User: The target is a DUF427 domain-containing protein from Aurantimonadaceae, possibly one domain of it: MSDERTAQIRERITIEPAPRTVTATFEGATLARSGKALLLKERGHDPVFYLPKEDVEMALMTPTDRHTTCPWKGEARYWSIRDGEKTADNAVWAYDTPHDGVGEIAGHVAFDRRFVEVAETD

The starting design is a 72-residue minibinder: QSEDYRELLERFLAAYEAYQESLASGRANEADEELFVELYLEVDEVVEELRSSDRPLSRDERYFIQQFQLFP

Backbone model:
């Protein structure tokens, strides 16, 4: 069954290095700038950039109790952003123990584009 | 048509909540997981069909897609 699940994951999801530097900005403040971002494409979803936690200002983020489950990627855990009085609840997520078929996103976070501008830069 | 999307979304969210509750209680439940995955796949297939459509999407169809995309 794990081999069959891995095949389903690889059929639905592709992960590749992002071609350019990716920045994440929250209300004028830079949250991240990374030349090592991954671009995840998934059936039924818009593409998502995953940035290594080492390139992210995690000090502006507070863990929350929100968890969601994706059958393909695993369980997501969340943070809220707080920059002074500016906040965005559950705007950052990670798959800390992703399924084998998407193991590359371990150690990375992604951003909710309703609150965070995620852009490619040169 | 709009009632069909609403009903499917409600079933998916209910299955998700049931599965999450079983995980949180430490009482692993294969039936809850199987139902969640089955409905996730059904929703995913509908979303893929809607997103590949050449026609304008209705308000309910756009809402359906948006709700699924909250599950990254």
């Amino acid at each position: 069954m794990s081999d069959e699940r891995t095949a389903q994951i690889r059929e639905r999801i592709t992960i590749e290095p992002a071609p350019r530097t990716v920045t994440a900005t929250f209300e004028g403040a830079t949250l991240a700038r990374s030349g090592k971002a991954l671009l995840l494409k998934e059936r039924g979803h818009d593409p998502v950039f995953y940035l290594p936690k080492e390139d992210v200002e995690m000090a502006l983020m507070t863990p929350t109790d929100r968890h969601t489950t994706c059958p393909w990627k695993g369980e997501a855990r969340y943070w809220s952003i707080r920059d002074g009085e500016k906040t965005a609840d559950n705007a950052v997520w990670a798959y800390d123990t992703p399924h084998d078929g998407v193991g590359e996103i371990a150690g990375h976070v992604a951003f909710d584009r309703r609150f965070v501008e995620v852009a490619e830069t040169d | 048509q709009s009632e069909d999307y609403r009903e499917l979304l409600e079933r998916f969210l209910a299955a998700y909540e049931a599965y999450q509750e079983s995980l949180a209680s430490g009482r692993a439940n294969e039936a809850d997981e199987e139902l969640f995955v089955e409905l996730y796949l059904e929703v995913d297939e509908v979303v893929e069909e809607l997103r590949s459509s050449d026609r304008p999407l209705s308000r309910d169809e756009r809402y359906f897609i948006q709700q699924f995309q909250l599950f990254p």

Where do they meet?

Advisor: Mainly at two target loops, Arg43 to Asp46 and Arg66 to Trp72. Binder helix 2 spans both, helix 1 meets target Thr69, helix 3 meets target His45, and the tail reaches target Trp93 and Tyr95. All structures and outcomes here are computed predictions, with no binding measured. Each step makes replacements in the best binder so far, the reference, and is judged against it.

User: In helix 2, Glu33 grazes target Arg5 and Val37 rests on target Pro71. What does E33L+V37T do?

Advisor: It is predicted to be neutral. Leu33 finds no lasting partner, while Thr37 still meets target Pro71, probably because threonine shares valine's shape.

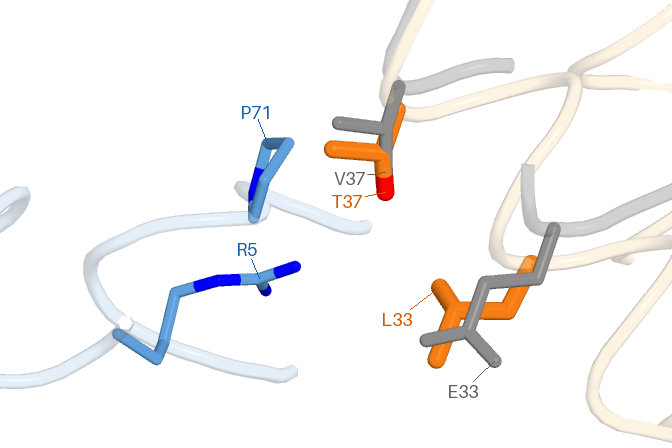
E33L+V37T near target Arg5 and Pro71, with old side chains gray, new ones orange and target residues blue. Dashes in these pictures mark polar contacts in a single prediction; a bond that most other predictions lack is treated as absent in the text.

User: Glu45, also in helix 2, has no stable partner. What about E45D?

Advisor: The prediction is neutral. Asp45 forms a salt bridge with target Arg43, apparently to little advantage.

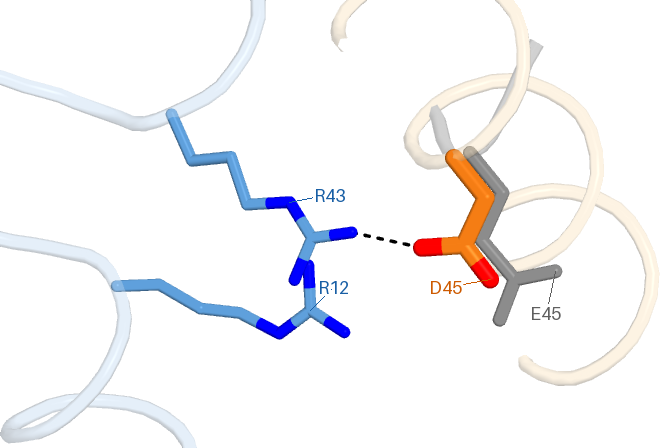
E45D beside target Arg12 and Arg43.

User: In helix 2, Phe36 covers target Thr69 and Pro71, and Tyr40 covers target Pro71 and Trp72. And F36N+Y40V?

Advisor: This step is predicted to be neutral. Both smaller residues nearly lose contact, but binder Glu48 and Gln69 gain hydrogen bonds to target Gly44's backbone, which may compensate.

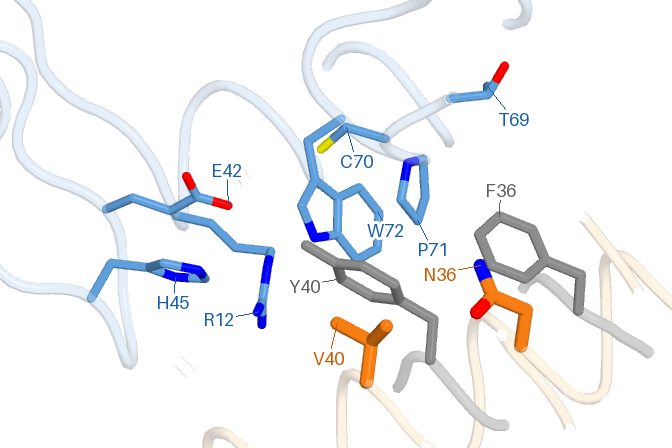
F36N+Y40V with target Thr69, Pro71 and Trp72.

User: Arg51, late in helix 2, lies against target Gly44, hydrogen-bonds to target His45's backbone and pairs with target Asp46. What about R51W?

Advisor: It is predicted to be deleterious. Trp51 touches all three but makes neither polar interaction, suggesting that bulk cannot substitute for arginine's charged tip.

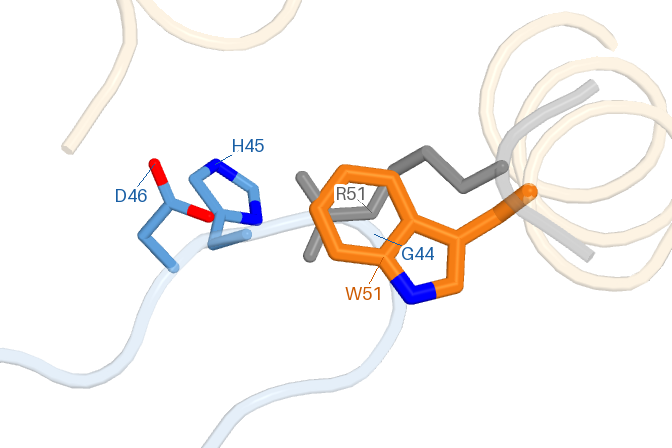
R51W with target Gly44, His45 and Asp46.

User: Val37 contacts target Pro71, and Leu41, a turn along, contacts target Trp72. How does V37F+L41V fare?

Advisor: The predicted effect is neutral. Both keep their partners, and contacts gained and lost elsewhere may cancel.

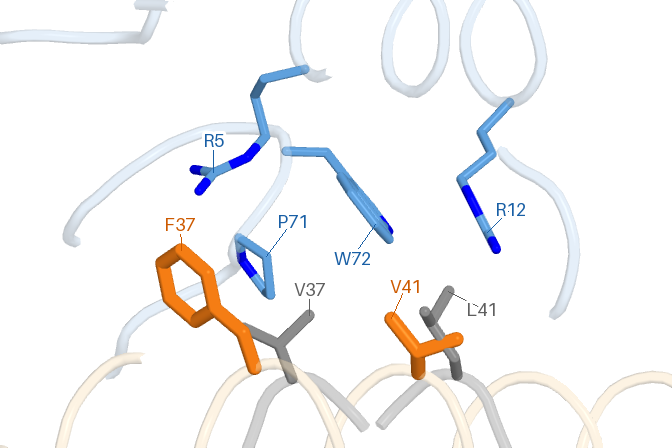
V37F+L41V beside target Pro71 and Trp72.

User: Arg51 pairs with target Asp46, while Leu70 in helix 3 skims target Arg66, Tyr78 and Arg114. And R51E+L70Y?

Advisor: The pair is predicted to be deleterious. Glu51 only brushes target Gly44, and Tyr70 target Arg114. Replacing a salt bridge with like charges is a plausible cause, though neither replacement is isolated.

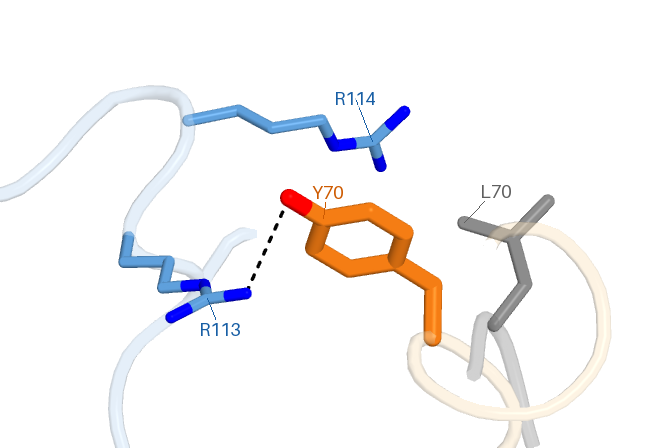
L70Y near target Arg113 and Arg114.

User: Leu41 leans on target Trp72. What does L41I do?

Advisor: It is predicted to be beneficial and becomes the reference. Ile41 keeps that partner, and binder Arg51 gains a hydrogen bond to target Gly44's backbone. Branching nearer the backbone while keeping leucine's size may seat the helix better.

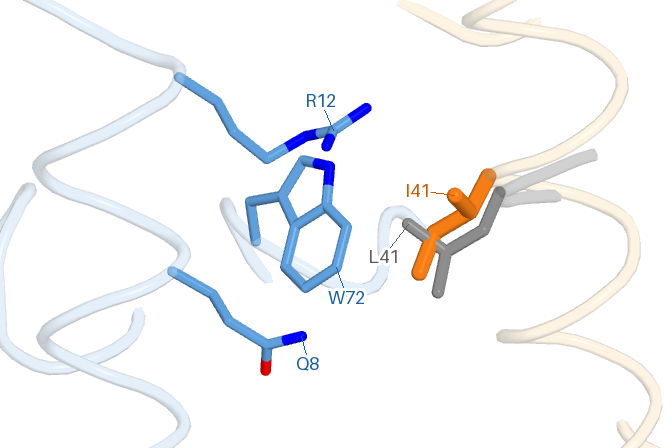
L41I with target Gln8, Arg12 and Trp72.

User: Glu48 in helix 2 lies along target Arg43 and hydrogen-bonds to target Gly44's backbone. What about E48L?

Advisor: The prediction is neutral. Leu48 loses the bond but stays against target Arg43, so packing may matter more than charge here.

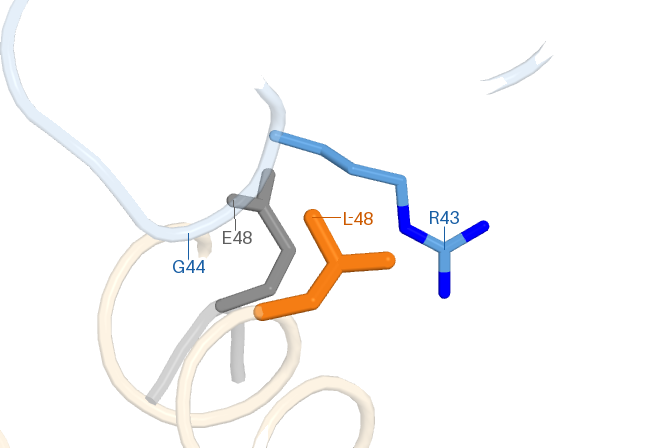
E48L beside target Arg43 and Gly44.

User: Val37 now only skims target Arg5, Pro71 and Trp72, while Tyr40 rests on the latter two. And V37I+Y40W?

Advisor: This step is predicted to be beneficial, and both replacements are kept. Ile37 settles on target Pro71, and Trp40 spans target His45, Cys70, Pro71 and Trp72. The larger nonpolar surfaces probably fit the loops more fully, but the credit belongs to the pair.

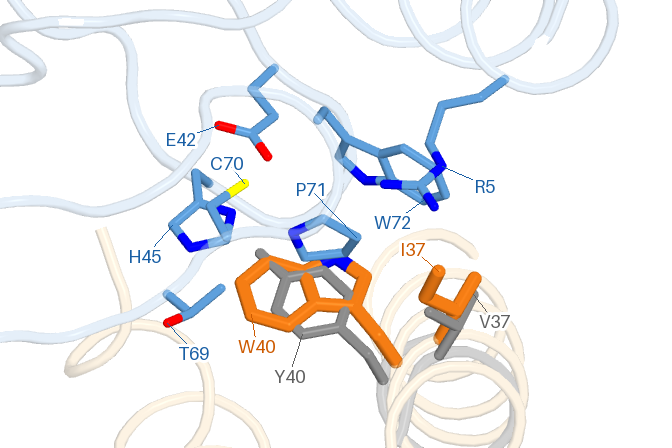
V37I+Y40W with target His45, Cys70, Pro71 and Trp72.

User: Arg51 bonds to target His45 and Asp46. Terminal Pro72 sits on target Trp93, its backbone hydrogen-bonded to target Tyr95. What about R51N+P72L?

Advisor: The predicted effect is deleterious. Leu72 keeps those contacts and adds target Tyr78, whereas Asn51 merely grazes target Gly44. The lost salt bridge is the likelier cause.

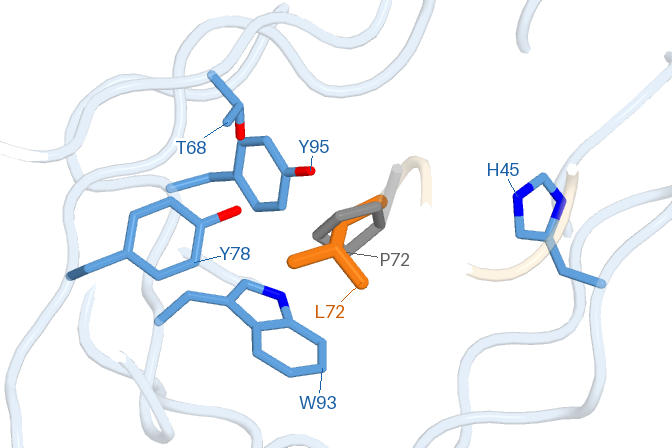
P72L among target Tyr78, Trp93 and Tyr95.

User: Phe36 covers target Thr69 and Pro71, and Glu48 engages target Arg43 and Gly44. How does F36Y+E48D fare?

Advisor: It is predicted to be deleterious. Tyr36 hydrogen-bonds to target Thr69's backbone but leaves Pro71, and the shorter Asp48 retains only target Arg43. Either replacement could be responsible.

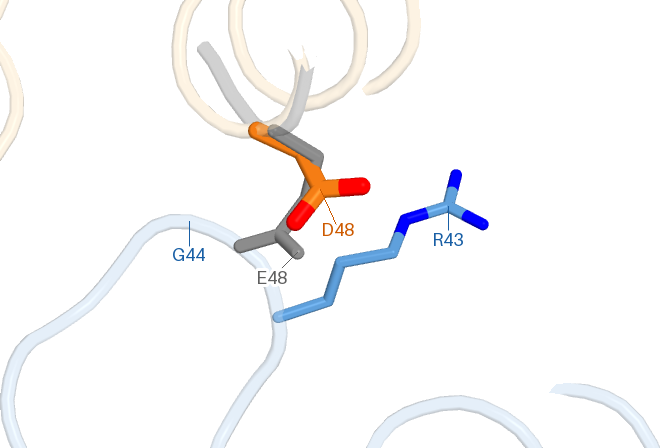
E48D beside target Arg43 and Gly44.

User: Glu48 touches target Arg43, Gln69 in helix 3 touches target His45, and both hydrogen-bond to target Gly44. And E48V+Q69L?

Advisor: Together they are predicted to be neutral. Val48 and Leu69 stay against target Arg43 and His45 respectively, suggesting that those hydrogen bonds are dispensable.

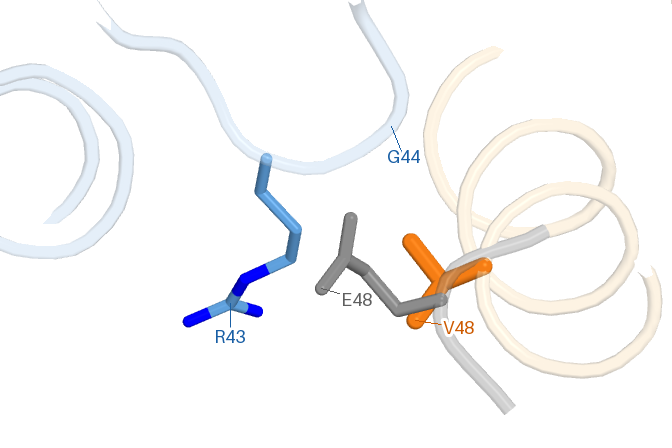
E48V near target Arg43 and Gly44.

User: Tyr19 in helix 1 brushes target Thr69, and Arg51 bonds to target His45 and Asp46. What does Y19R+R51P do?

Advisor: The prediction is deleterious. Arg19 gains a hydrogen bond to target Thr69 and a salt bridge with target Glu75, but Pro51 has no lasting contact. Losing the Asp46 pairing, perhaps with helix distortion from proline, probably outweighs those gains.

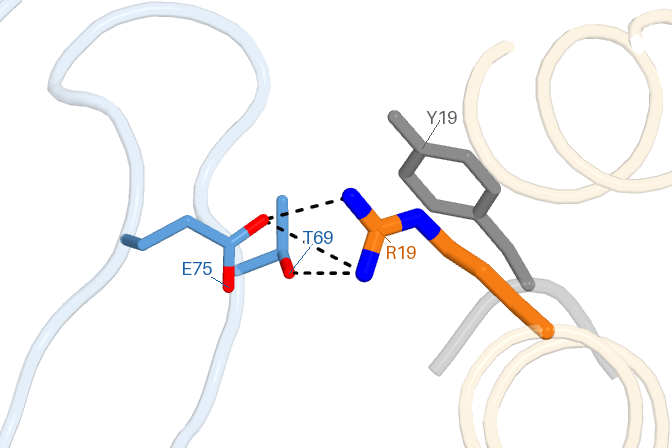
Y19R with target Thr69 and Glu75.

User: Asp44 in helix 2 forms a salt bridge with target Arg12, and Gln69 contacts target Gly44 and His45. What about D44A+Q69N?

Advisor: The pair is predicted to be beneficial and joins the reference. Ala44 and Asn69 make only glancing contacts, but binder Glu45 now forms salt bridges with target Arg12 and Arg43. Small, helix-favoring alanine may let that neighbor take over, although Asn69 could also contribute.

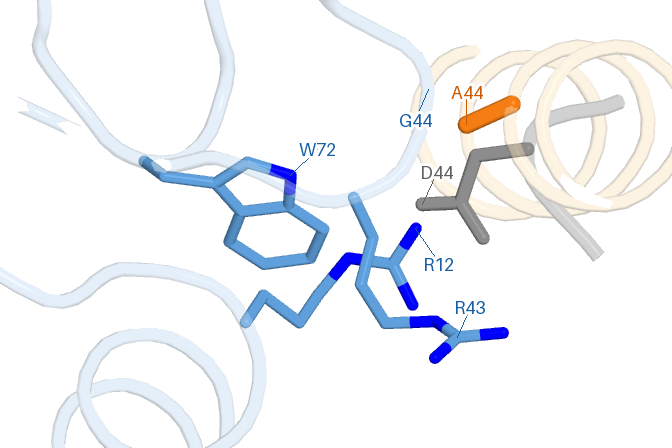
D44A with target Arg12, Arg43 and Gly44.

User: Leu23 in helix 1 grazes target Glu75, and Phe36 covers target Thr69 and Pro71. And L23I+F36W?

Advisor: This is predicted to be neutral. Ile23 has no stable partner. Trp36 adds target Cys70, possibly offset by binder Trp40 losing target His45.

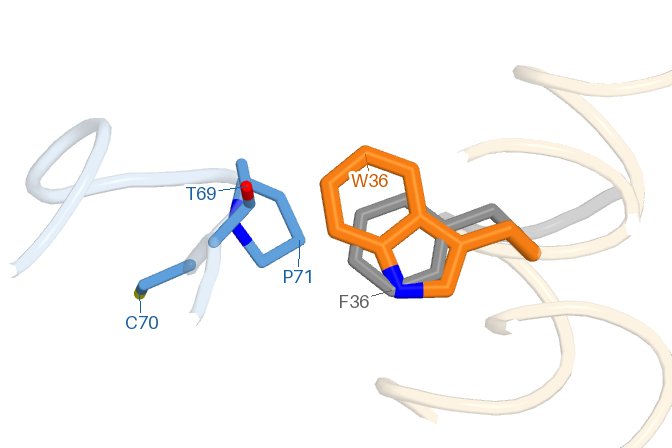
F36W beside target Thr69, Cys70 and Pro71.

User: Phe36 has those same partners, and Ser52 in helix 2 has no persistent one. What about F36W+S52A?

Advisor: The predicted outcome is neutral. Trp36 adds target Cys70, and Ala52 stays unengaged. Binder Glu48 pairs with target Arg43 as binder Glu45 loses its salt bridges, perhaps an even trade.

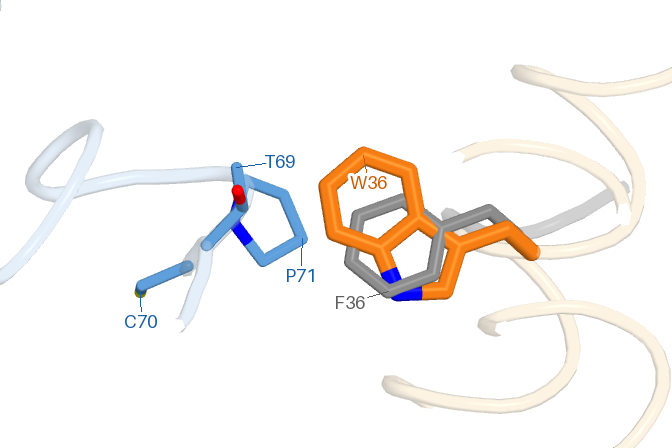
F36W with target Thr69, Cys70 and Pro71.

User: How about L23I alone, where leucine skims target Glu75?

Advisor: It is predicted to be neutral. Ile23 also hardly reaches that residue, so the position seems peripheral.

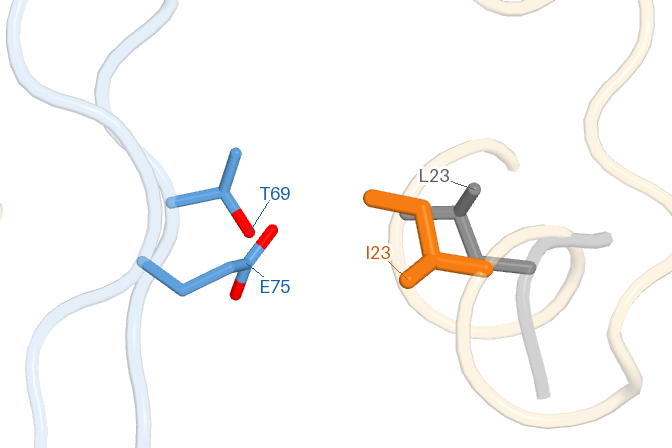
L23I near target Thr69 and Glu75.

User: And F36W alone, where phenylalanine covers target Thr69 and Pro71?

Advisor: The prediction is neutral. Trp36 again adds target Cys70 while binder Trp40 loses target His45, so the larger ring seems just to redistribute packing.

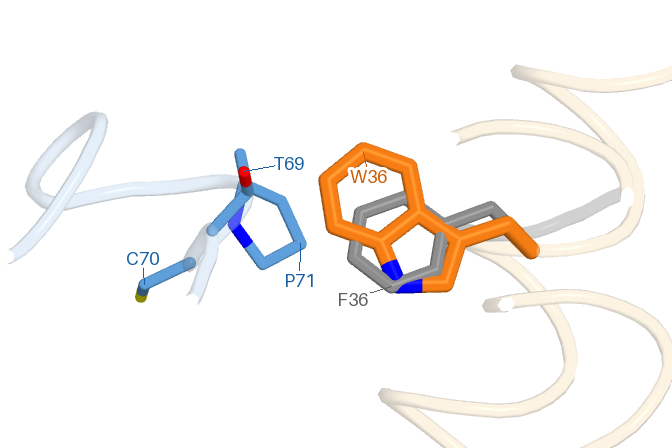
F36W near target Thr69, Cys70 and Pro71.

User: Phe71 in the tail rests on target Thr68, and its backbone hydrogen-bonds to target His45. What does F71I do?

Advisor: This replacement is predicted to be neutral. Ile71 loses the packing but keeps the backbone bond, which needs no ring. Added hydrogen bonds from binder Arg51 and Asn69 may compensate.

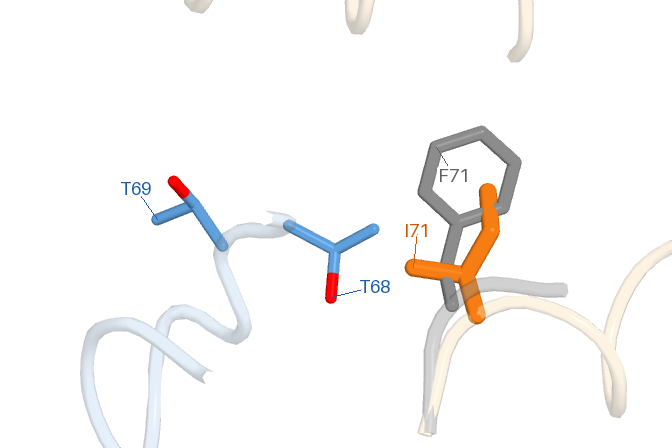
F71I beside target Thr68 and Thr69.

User: Which design is best overall?

Advisor: The reference carrying V37I+Y40W+L41I+D44A+Q69N. It is predicted to be far better than the start, with a confidently modelled interface: QSEDYRELLERFLAAYEAYQESLASGRANEADEELFIELWIEVAEVVEELRSSDRPLSRDERYFIQQFNLFP

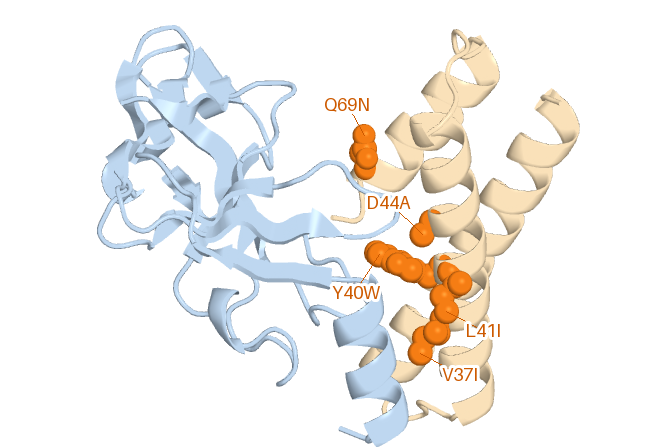
The final complex, with the target pale blue, the binder pale orange and side chains that differ from the start as orange spheres.

User: What does this target want from a binder?

Advisor: The predictions favor a nonpolar face on helix 2 over target Pro71 and Trp72: Ile41, the Ile37 and Trp40 pair, and Phe36, where a larger ring adds nothing. Around it they favor complementary charges, with binder Arg51 against target Asp46, and binder Glu45 near target Arg12 and Arg43, as seen when Ala44 and Asn69 come together.

Binder Tyr16 and Gln20 hydrogen-bond to target Thr69, and the backbone of binder residues 70 to 72 bonds to target Arg66, His45 and Tyr95, though no step isolates their worth. Binder position 48 accepts glutamate, leucine or valine.

The predictions argue against F36Y+E48D and, most consistently, against replacing Arg51: every step that removes it is predicted to be deleterious, even when new contacts form elsewhere.